# Reshaping a helical minibinder against a DUF3558 protein

The starting design is a 67-residue, three-helix minibinder, and its target is a DUF3558 domain-containing protein from Nocardiaceae.

Target sequence: MRKWFAVLSAAIVLVGGCSRNVEPEAVAEQTRWDPCSITPEAIAATGLDPAYRDEGWGEGIVVEDWERCAFRPPGSDVLYVFSVKSSLEYSLDDLRQDPRNFEDHDVVLGDREAYQYRTKVAESAVTCNVGVDLPPGVVVFMANFMGDMTAETDPCAIVFAHASDLVYALPAAAK

Starting binder sequence: DEEQKKKFLKYYFLLIDFLKVLFSAKDEEKKKNLEKEFERMFKQFKKETGLDDSELEKIIEEFYASR

Predicted structure:
Amino acid sequence: MRKWFAVLSAAIVLVGGCSRNVEPEAVAEQTRWDPCSITPEAIAATGLDPAYRDEGWGEGIVVEDWERCAFRPPGSDVLYVFSVKSSLEYSLDDLRQDPRNFEDHDVVLGDREAYQYRTKVAESAVTCNVGVDLPPGVVVFMANFMGDMTAETDPCAIVFAHASDLVYALPAAAK
Amino acid sequence: DEEQKKKFLKYYFLLIDFLKVLFSAKDEEKKKNLEKEFERMFKQFKKETGLDDSELEKIIEEFYASR
Repeated sequence: MRKWFAVLSAAIVLVGGCSRNVEPEAVAEQTRWDPCSITPEAIAATGLDPAYRDEGWGEGIVVEDWERCAFRPPGSDVLYVFSVKSSLEYSLDDLRQDPRNFEDHDVVLGDREAYQYRTKVAESAVTCNVGVDLPPGVVVFMANFMGDMTAETDPCAIVFAHASDLVYALPAAAK
Repeated sequence: DEEQKKKFLKYYFLLIDFLKVLFSAKDEEKKKNLEKEFERMFKQFKKETGLDDSELEKIIEEFYASR
């Protein structure tokens, strides 16, 4: 019989038995980049408020595939929110193939390939996004303005500018 | 009023982020789980903002009707 089972006899019962953990959980956590790890100093350099961030999805809300951190400009007039999401389960190609995305094209963030696109979620929701592949997974930067903006404000210009300022804070791309 | 406005904007933008994730879900089981989480988020949004159900439901219906 191929039962080369060494007689690991329970006779040497480790009465103390003890620590049972072997680090199975740490592996999964180490691969997903946390958007709230962006430092306050990096946020300040974008012109967004370094003292404000909204981590996650709300108390008790579970979104398995995406981590989220949102930021906003300083002051009392919140004209837009800038959110950063990361996922291991999605890729840049998934974003390109999503039929809800329009006015889209490839762009470059620093030396990284990226994808800029708009998404219509509601009549009054004005959004523009930049997605960047991470090894592994993807990061999506989003600027979201409420209602039609003033004529001089372009959500795509805003999201591209902030994403460009923050690209160095991402894990290095595989080359 | 300022605090009310800030609360509304926080939850509004959170809802928009969530709906984009829900719509893009690859797996029907994951989508159903997100729909359950959406109900909790929707209740939290109403509780924190005091907003009328009809305005929020209109946004949600527009999103689902585009399927």

The binder's first helix lies across the target's strands. Along it, Phe13 rests on target Val81 and Met146, Asp17 forms salt bridges with target Arg68 and Lys85, and Leu14, Phe18 and Val21 gather around target Trp57. In the following loop, Lys26 pairs with target Asp94. The second helix runs beside the target loop carrying Ile61 and Val63, while the third touches target Val121 through Phe63.

All structures and outcomes here are computed, with each substitution judged from a modelled complex and none measured.

## Step 1: Phe63→His

Phe63→His leaves predicted affinity essentially unchanged, and the starting sequence remains the working design. Phenylalanine packs against target Val121, whereas the more polar histidine finds no stable partner. That contact from the third helix seems to contribute little.

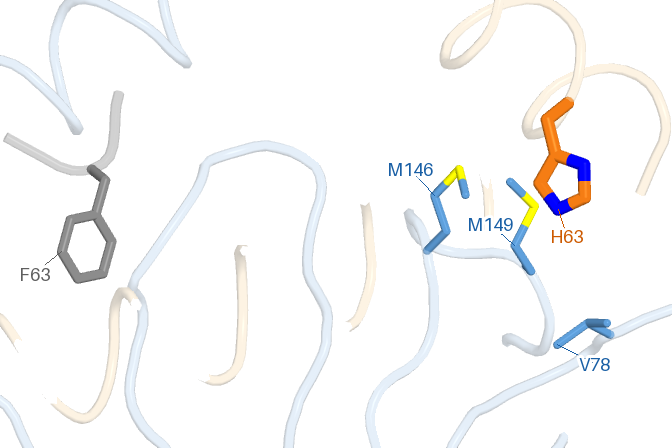
Phe63→His near target Val78, Met146 and Met149, with the old binder laid onto the new pose, the old side chain gray, the new one orange and target residues blue. Throughout, dashed lines are the polar contacts of just the one model drawn; some don't hold up in repeat predictions, and the text doesn't count them.

## Step 2: Ser66→Glu

With Ser66→Glu, predicted affinity increases, and the substitution enters the working design. Serine makes no lasting contact, but the longer glutamate reaches target Lys120 and Val121, despite the like charge of target Glu123 nearby. Binder Tyr12 also gains hydrogen bonds to target Ser124. The added packing plausibly helps seat the third helix.

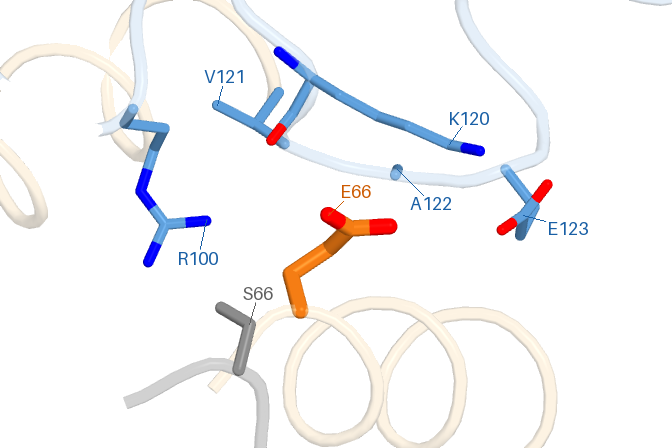
Ser66→Glu beside target Arg100, Lys120, Val121, Ala122 and Glu123.

## Step 3: Tyr12→Ile and Lys26→Arg

Together, Tyr12→Ile and Lys26→Arg make no appreciable difference to predicted affinity, and neither is kept. Isoleucine still touches target Met146 but cannot reproduce the tyrosine's hydrogen bonds to target Ser124 and Ala125. Arginine preserves the salt bridge to target Asp94, the packing on Tyr90 and the hydrogen bond to the Glu89 backbone. Either basic residue appears to suit this spot.

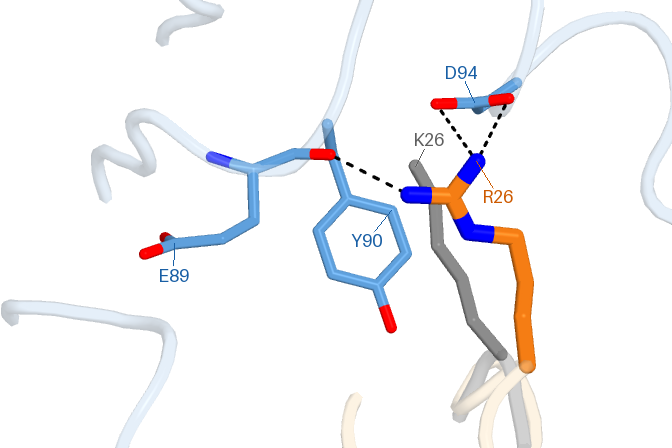
Lys26→Arg with target Glu89, Tyr90 and Asp94.

## Step 4: Leu34→Trp and Glu37→Ala

Predicted affinity decreases when Leu34→Trp is combined with Glu37→Ala, so both are dropped. Leucine touches only target Val63, while tryptophan spreads from Val63 to Trp66. Alanine, however, loses the glutamate's hydrogen bond to the target Val62 backbone and hardly reaches the loop. Either substitution could be responsible, but the broader contact does not rescue the pair.

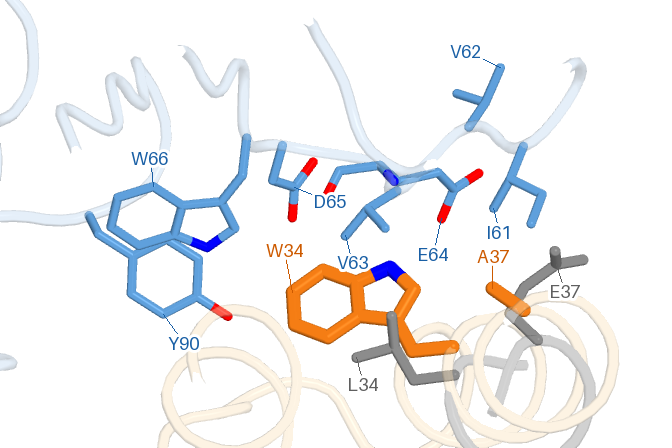
Leu34→Trp and Glu37→Ala along target Ile61 to Trp66, with Tyr90 also drawn.

## Step 5: Asp17→Pro

Asp17→Pro brings a large decrease in predicted affinity and is discarded. In the working design, aspartate forms a salt bridge with target Arg68 and hydrogen bonds to Ser83 and Asn144. Proline keeps only packing against target Trp57 and Met142. It also lacks the backbone NH that a helix needs, so the cost probably combines lost polar partners with strain in the main binding helix.

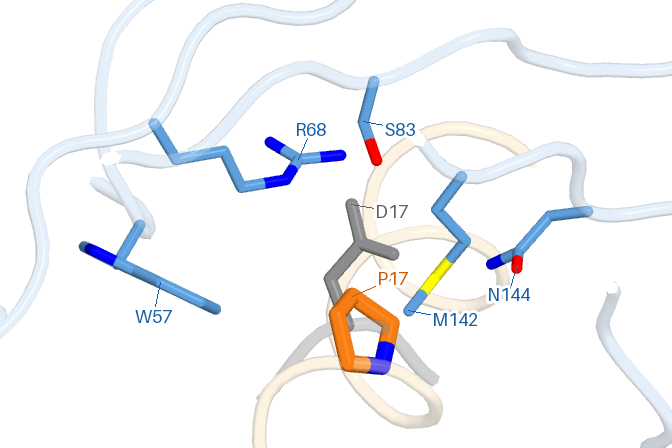
Asp17→Pro among target Trp57, Arg68, Ser83, Met142 and Asn144.

## Step 6: Leu14→Gln and Ser24→Ala

Pairing Leu14→Gln with Ser24→Ala decreases predicted affinity, and the working design stands. Glutamine retains the contacts with target Trp57 and Arg68 and adds a hydrogen bond to Asp54, but its amide may be a poorer neighbour for the indole than leucine. At the helix end, the backbone hydrogen bond from Ser24 to target Tyr90 disappears, with alanine only grazing Tyr90 and Asp98. The two effects cannot be separated.

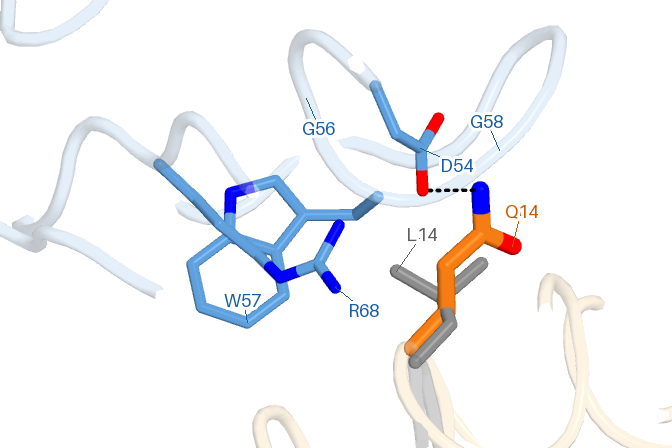
Leu14→Gln near target Asp54, Gly56, Trp57, Gly58 and Arg68.

## Step 7: Phe13→Asn and Lys20→Arg

After Phe13→Asn and Lys20→Arg, predicted affinity is about the same, and the pair is not adopted. Asparagine trades the ring's packing on target Phe145 and Met146 for hydrogen bonds to Arg68, Ser83 and Asn144. Arginine leaves the lysine's partners, target Asn129 and Asn144, for a salt bridge with Asp98 and hydrogen bonds to Asn101 and Thr119. The binder shifts on the target, apparently into a comparable arrangement.

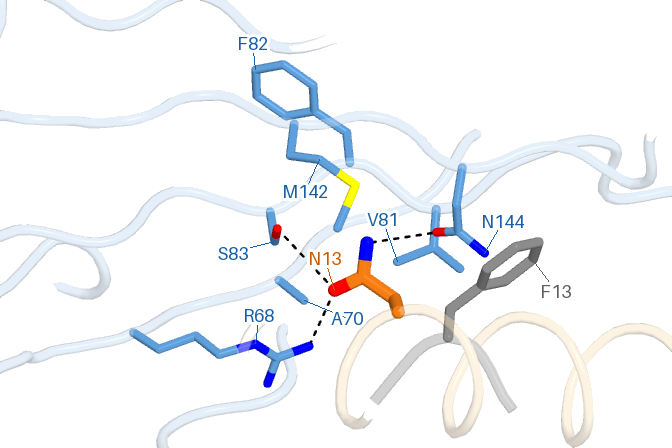
Phe13→Asn facing target Arg68, Ala70, Val81, Phe82, Ser83, Met142 and Asn144.

## Step 8: Lys26→Tyr and Glu62→Tyr

Lys26→Tyr and Glu62→Tyr together decrease predicted affinity and are set aside. Tyr26 still lies against target Tyr90, but the Asp94 salt bridge and the hydrogen bond to Glu89 are gone. Tyr62 has no persistent contact, whereas glutamate hydrogen-bonds to target Ser124. The binder also moves, perhaps because polar anchors on either flank have been removed at once.

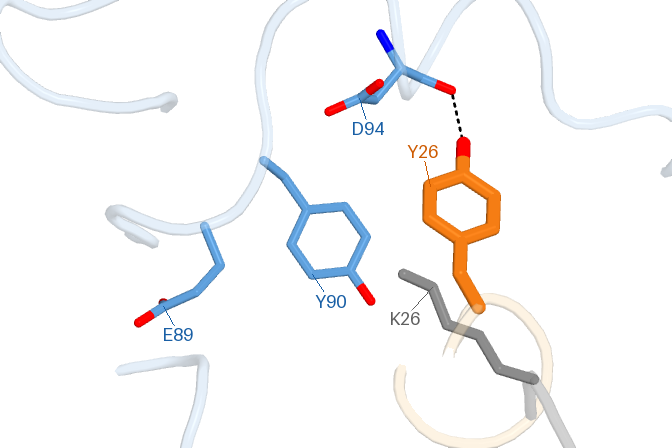
Lys26→Tyr beside target Glu89, Tyr90 and Asp94.

## Step 9: Val21→Leu and Arg40→Ser

The combination of Val21→Leu and Arg40→Ser decreases predicted affinity and is not retained. Leucine meets the same target residues as valine, Trp57 and Trp66, so its extra bulk finds no new partner. Serine is too short to replace the arginine's hydrogen bond to the target Gly60 backbone. That is the more visible loss, though crowding at position 21 could also contribute.

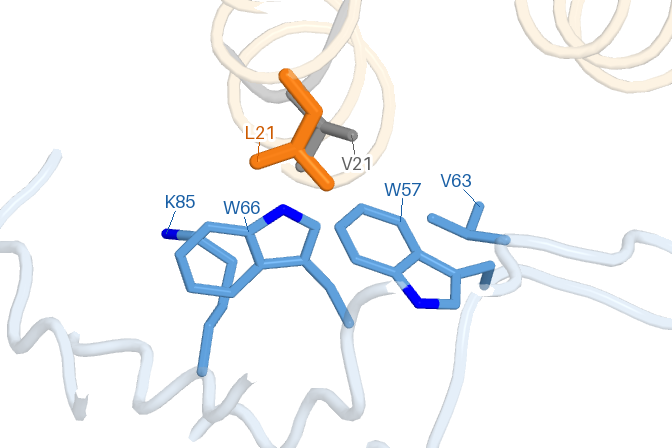
Val21→Leu with target Trp57, Val63, Trp66 and Lys85.

## Step 10: Leu34→Gly

Predicted affinity decreases with Leu34→Gly, so leucine stays. Glycine gives up the packing on target Val63, and nearby binder Glu37 loses its hold on target Val62. Because glycine also favors helices poorly, the second helix may be loosening against this loop.

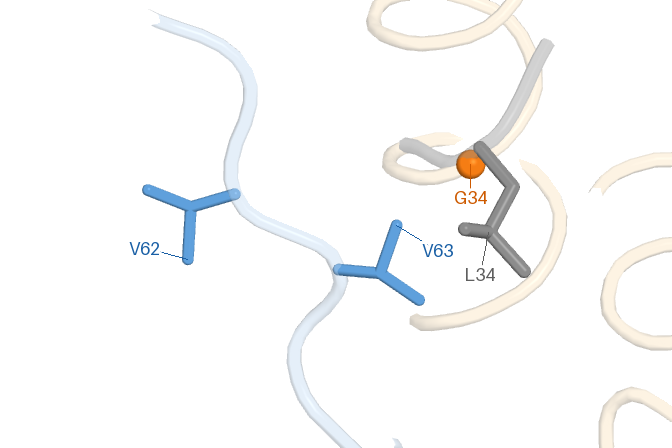
Leu34→Gly opposite target Val62 and Val63.

## Step 11: Leu19→Asn and Lys20→His

Leu19→Asn with Lys20→His increases predicted affinity, and both join the working design. Asparagine keeps the leucine's contact with target Val121 and adds a hydrogen bond to its backbone. Histidine exchanges the lysine's hydrogen bonds to target Asn129 and Asn144 for one to Tyr117, and settles among Lys85, Thr119, Val121 and Met142. Binder Asp17 also regains its starting salt bridge with target Lys85. A mostly neutral ring may suit that basic neighbourhood, although the gain belongs to the pair.

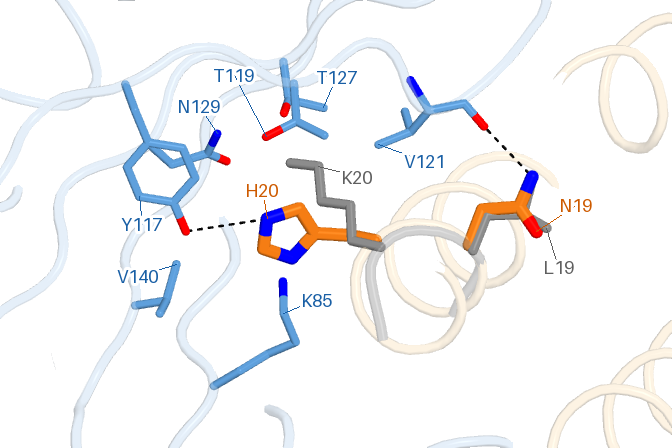
Leu19→Asn and Lys20→His among target Lys85, Tyr117, Thr119, Val121, Thr127, Asn129 and Val140.

## Step 12: Leu9→Thr and Glu37→Leu

Introducing Leu9→Thr and Glu37→Leu increases predicted affinity, and both are carried forward. Threonine keeps the contacts with target Val78 and Met146 using a smaller side chain. Leu37 swaps the glutamate's hydrogen bond to the target Val62 backbone for nonpolar packing on Ile61. Meanwhile, binder Phe13 moves from target Asn144 and Met146 toward Ala70 and Phe82. Better hydrophobic fit is a reasonable inference, but neither substitution is tested alone.

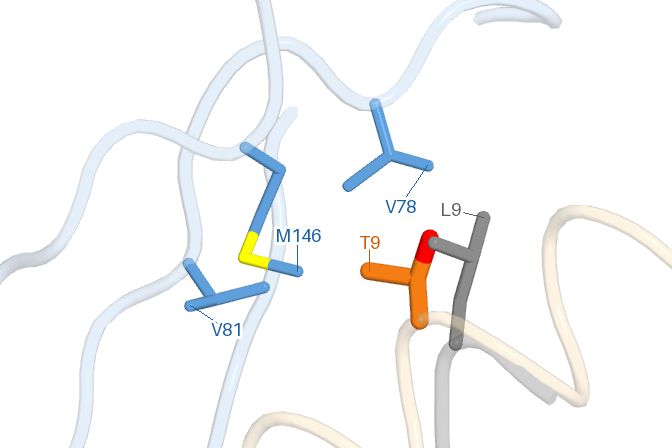
Leu9→Thr against target Val78, Val81 and Met146.

## Step 13: Phe23→Val and Glu62→Asp

Predicted affinity holds roughly steady under Phe23→Val and Glu62→Asp, leaving the working design as it is. Valine loses the ring's contact with target Val121 but stays on Arg100 and gains a backbone hydrogen bond to it. Aspartate, though close to the like charge of target Glu123, maintains the glutamate's hydrogen bonds to Glu123 and Ser124. Both shorter side chains seem to be accommodated.

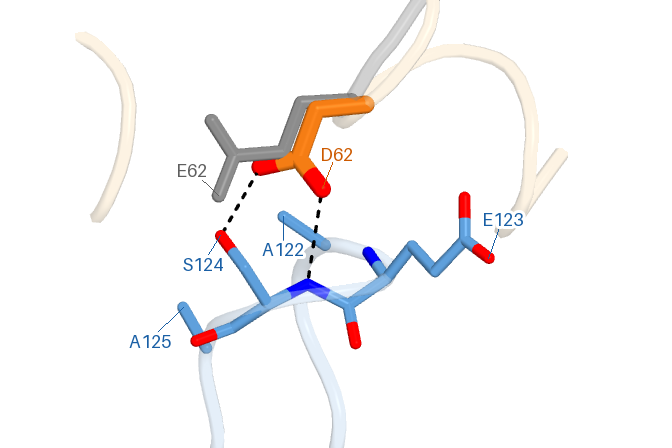
Glu62→Asp at target Ala122, Glu123, Ser124 and Ala125.

## Step 14: Leu37→Gln and Glu62→Asp

Leu37→Gln alongside Glu62→Asp has no clear effect on predicted affinity, and neither is taken up. Glutamine abandons target Ile61 and restores the hydrogen bond to the Val62 backbone, while aspartate again engages target Glu123 and Ser124. Position 37 can apparently hold the loop by either route, which cautions against crediting its leucine alone for step 12.

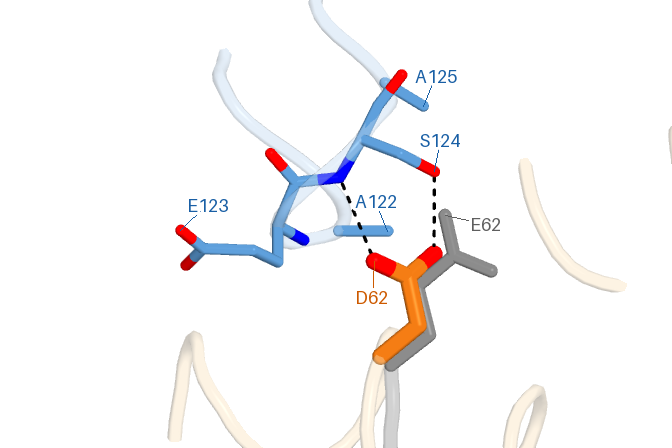
Glu62→Asp beside the target segment from Ala122 to Ala125.

## Step 15: Ser24→Gly

With Ser24→Gly, predicted affinity decreases sharply, and serine is retained. The local contacts do not explain this, since both residues now merely brush target Tyr90 and Asp98. Glycine may destabilize the end of the first helix, and contacts do change as far away as binder Lys6, Thr9 and Phe13. Alanine here was also part of an unfavorable pair in step 6, so the serine hydroxyl itself may matter.

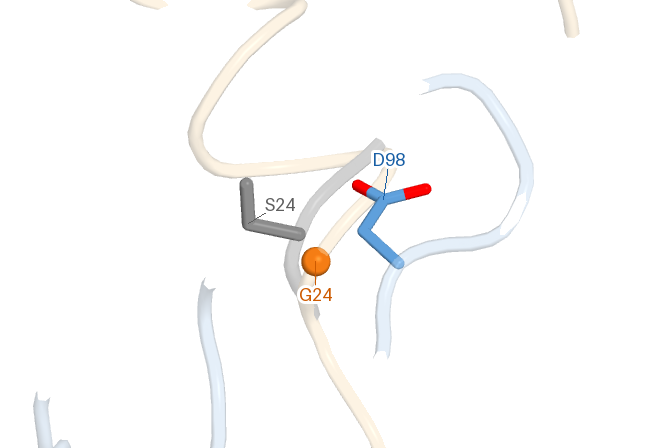
Ser24→Gly near target Asp98.

## Step 16: Glu66→Val

Glu66→Val leaves predicted affinity much as it was, so glutamate remains. By now the glutamate forms a salt bridge with target Lys120 and packs against Lys120 and Ala122. Valine forfeits the charge pair but covers both residues and Val121. This suggests that the benefit over serine comes from occupying this surface and does not require a charge.

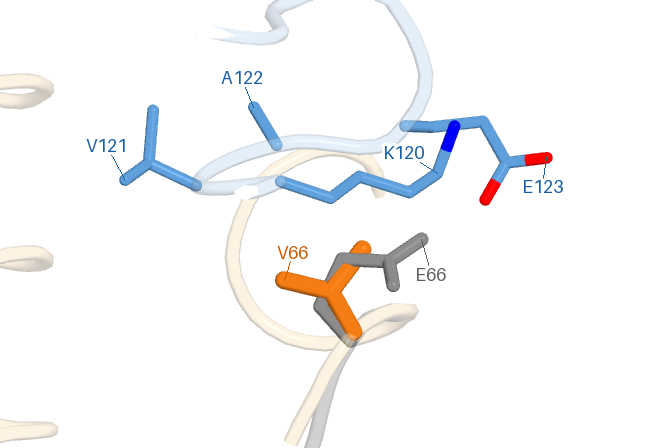
Glu66→Val with target Lys120, Val121, Ala122 and Glu123.

## The resulting design

The best design is the one from step 12, carrying Leu9→Thr, Leu19→Asn, Lys20→His, Glu37→Leu and Ser66→Glu. Its predicted affinity is far higher than that of the starting design, and its interface is modelled with confidence.

Final binder sequence: DEEQKKKFTKYYFLLIDFNHVLFSAKDEEKKKNLEKLFERMFKQFKKETGLDDSELEKIIEEFYAER

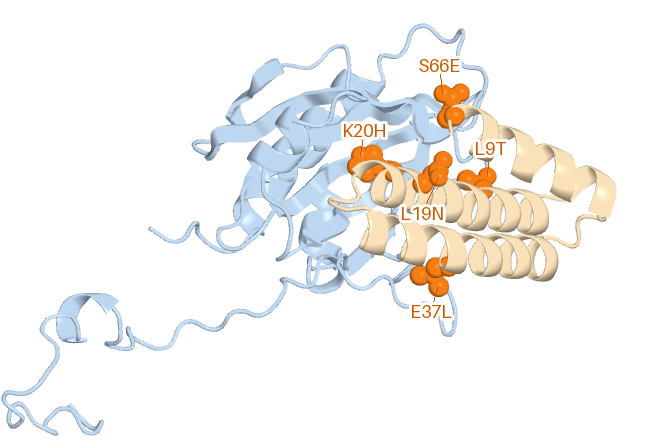
The whole final complex, with the target pale blue, the binder pale orange and side chains that differ from the start shown as orange spheres.

## What this target wants from a binder

The predictions favor an intact first helix with Asp17 facing target Arg68, Lys85 and Ser83, and with nonpolar side chains at binder positions 14, 18 and 21 around target Trp57. Asn19 and His20 are favored as a pair beside target Val121 and Tyr117, as are Thr9 and Leu37 on their separate hydrophobic patches. Serine is preferred at position 24, despite its slight contact.

On the flanks, the models favor lysine or arginine at binder position 26 for target Asp94, and glutamate or aspartate at 62 for target Ser124, though that evidence comes from paired substitutions. Position 66 does well with glutamate or valine against target Lys120 and Ala122. Along the second helix, they favor keeping Leu34 and Arg40, with leucine or glutamine at 37 to reach the target loop.

The clearest things to avoid are proline at 17 and glycine at 24 or 34. Tyrosines at 26 and 62, and side chains too short to reach the loop from 37 or 40, are also suspect, although each appears only in a pair that decreases predicted affinity.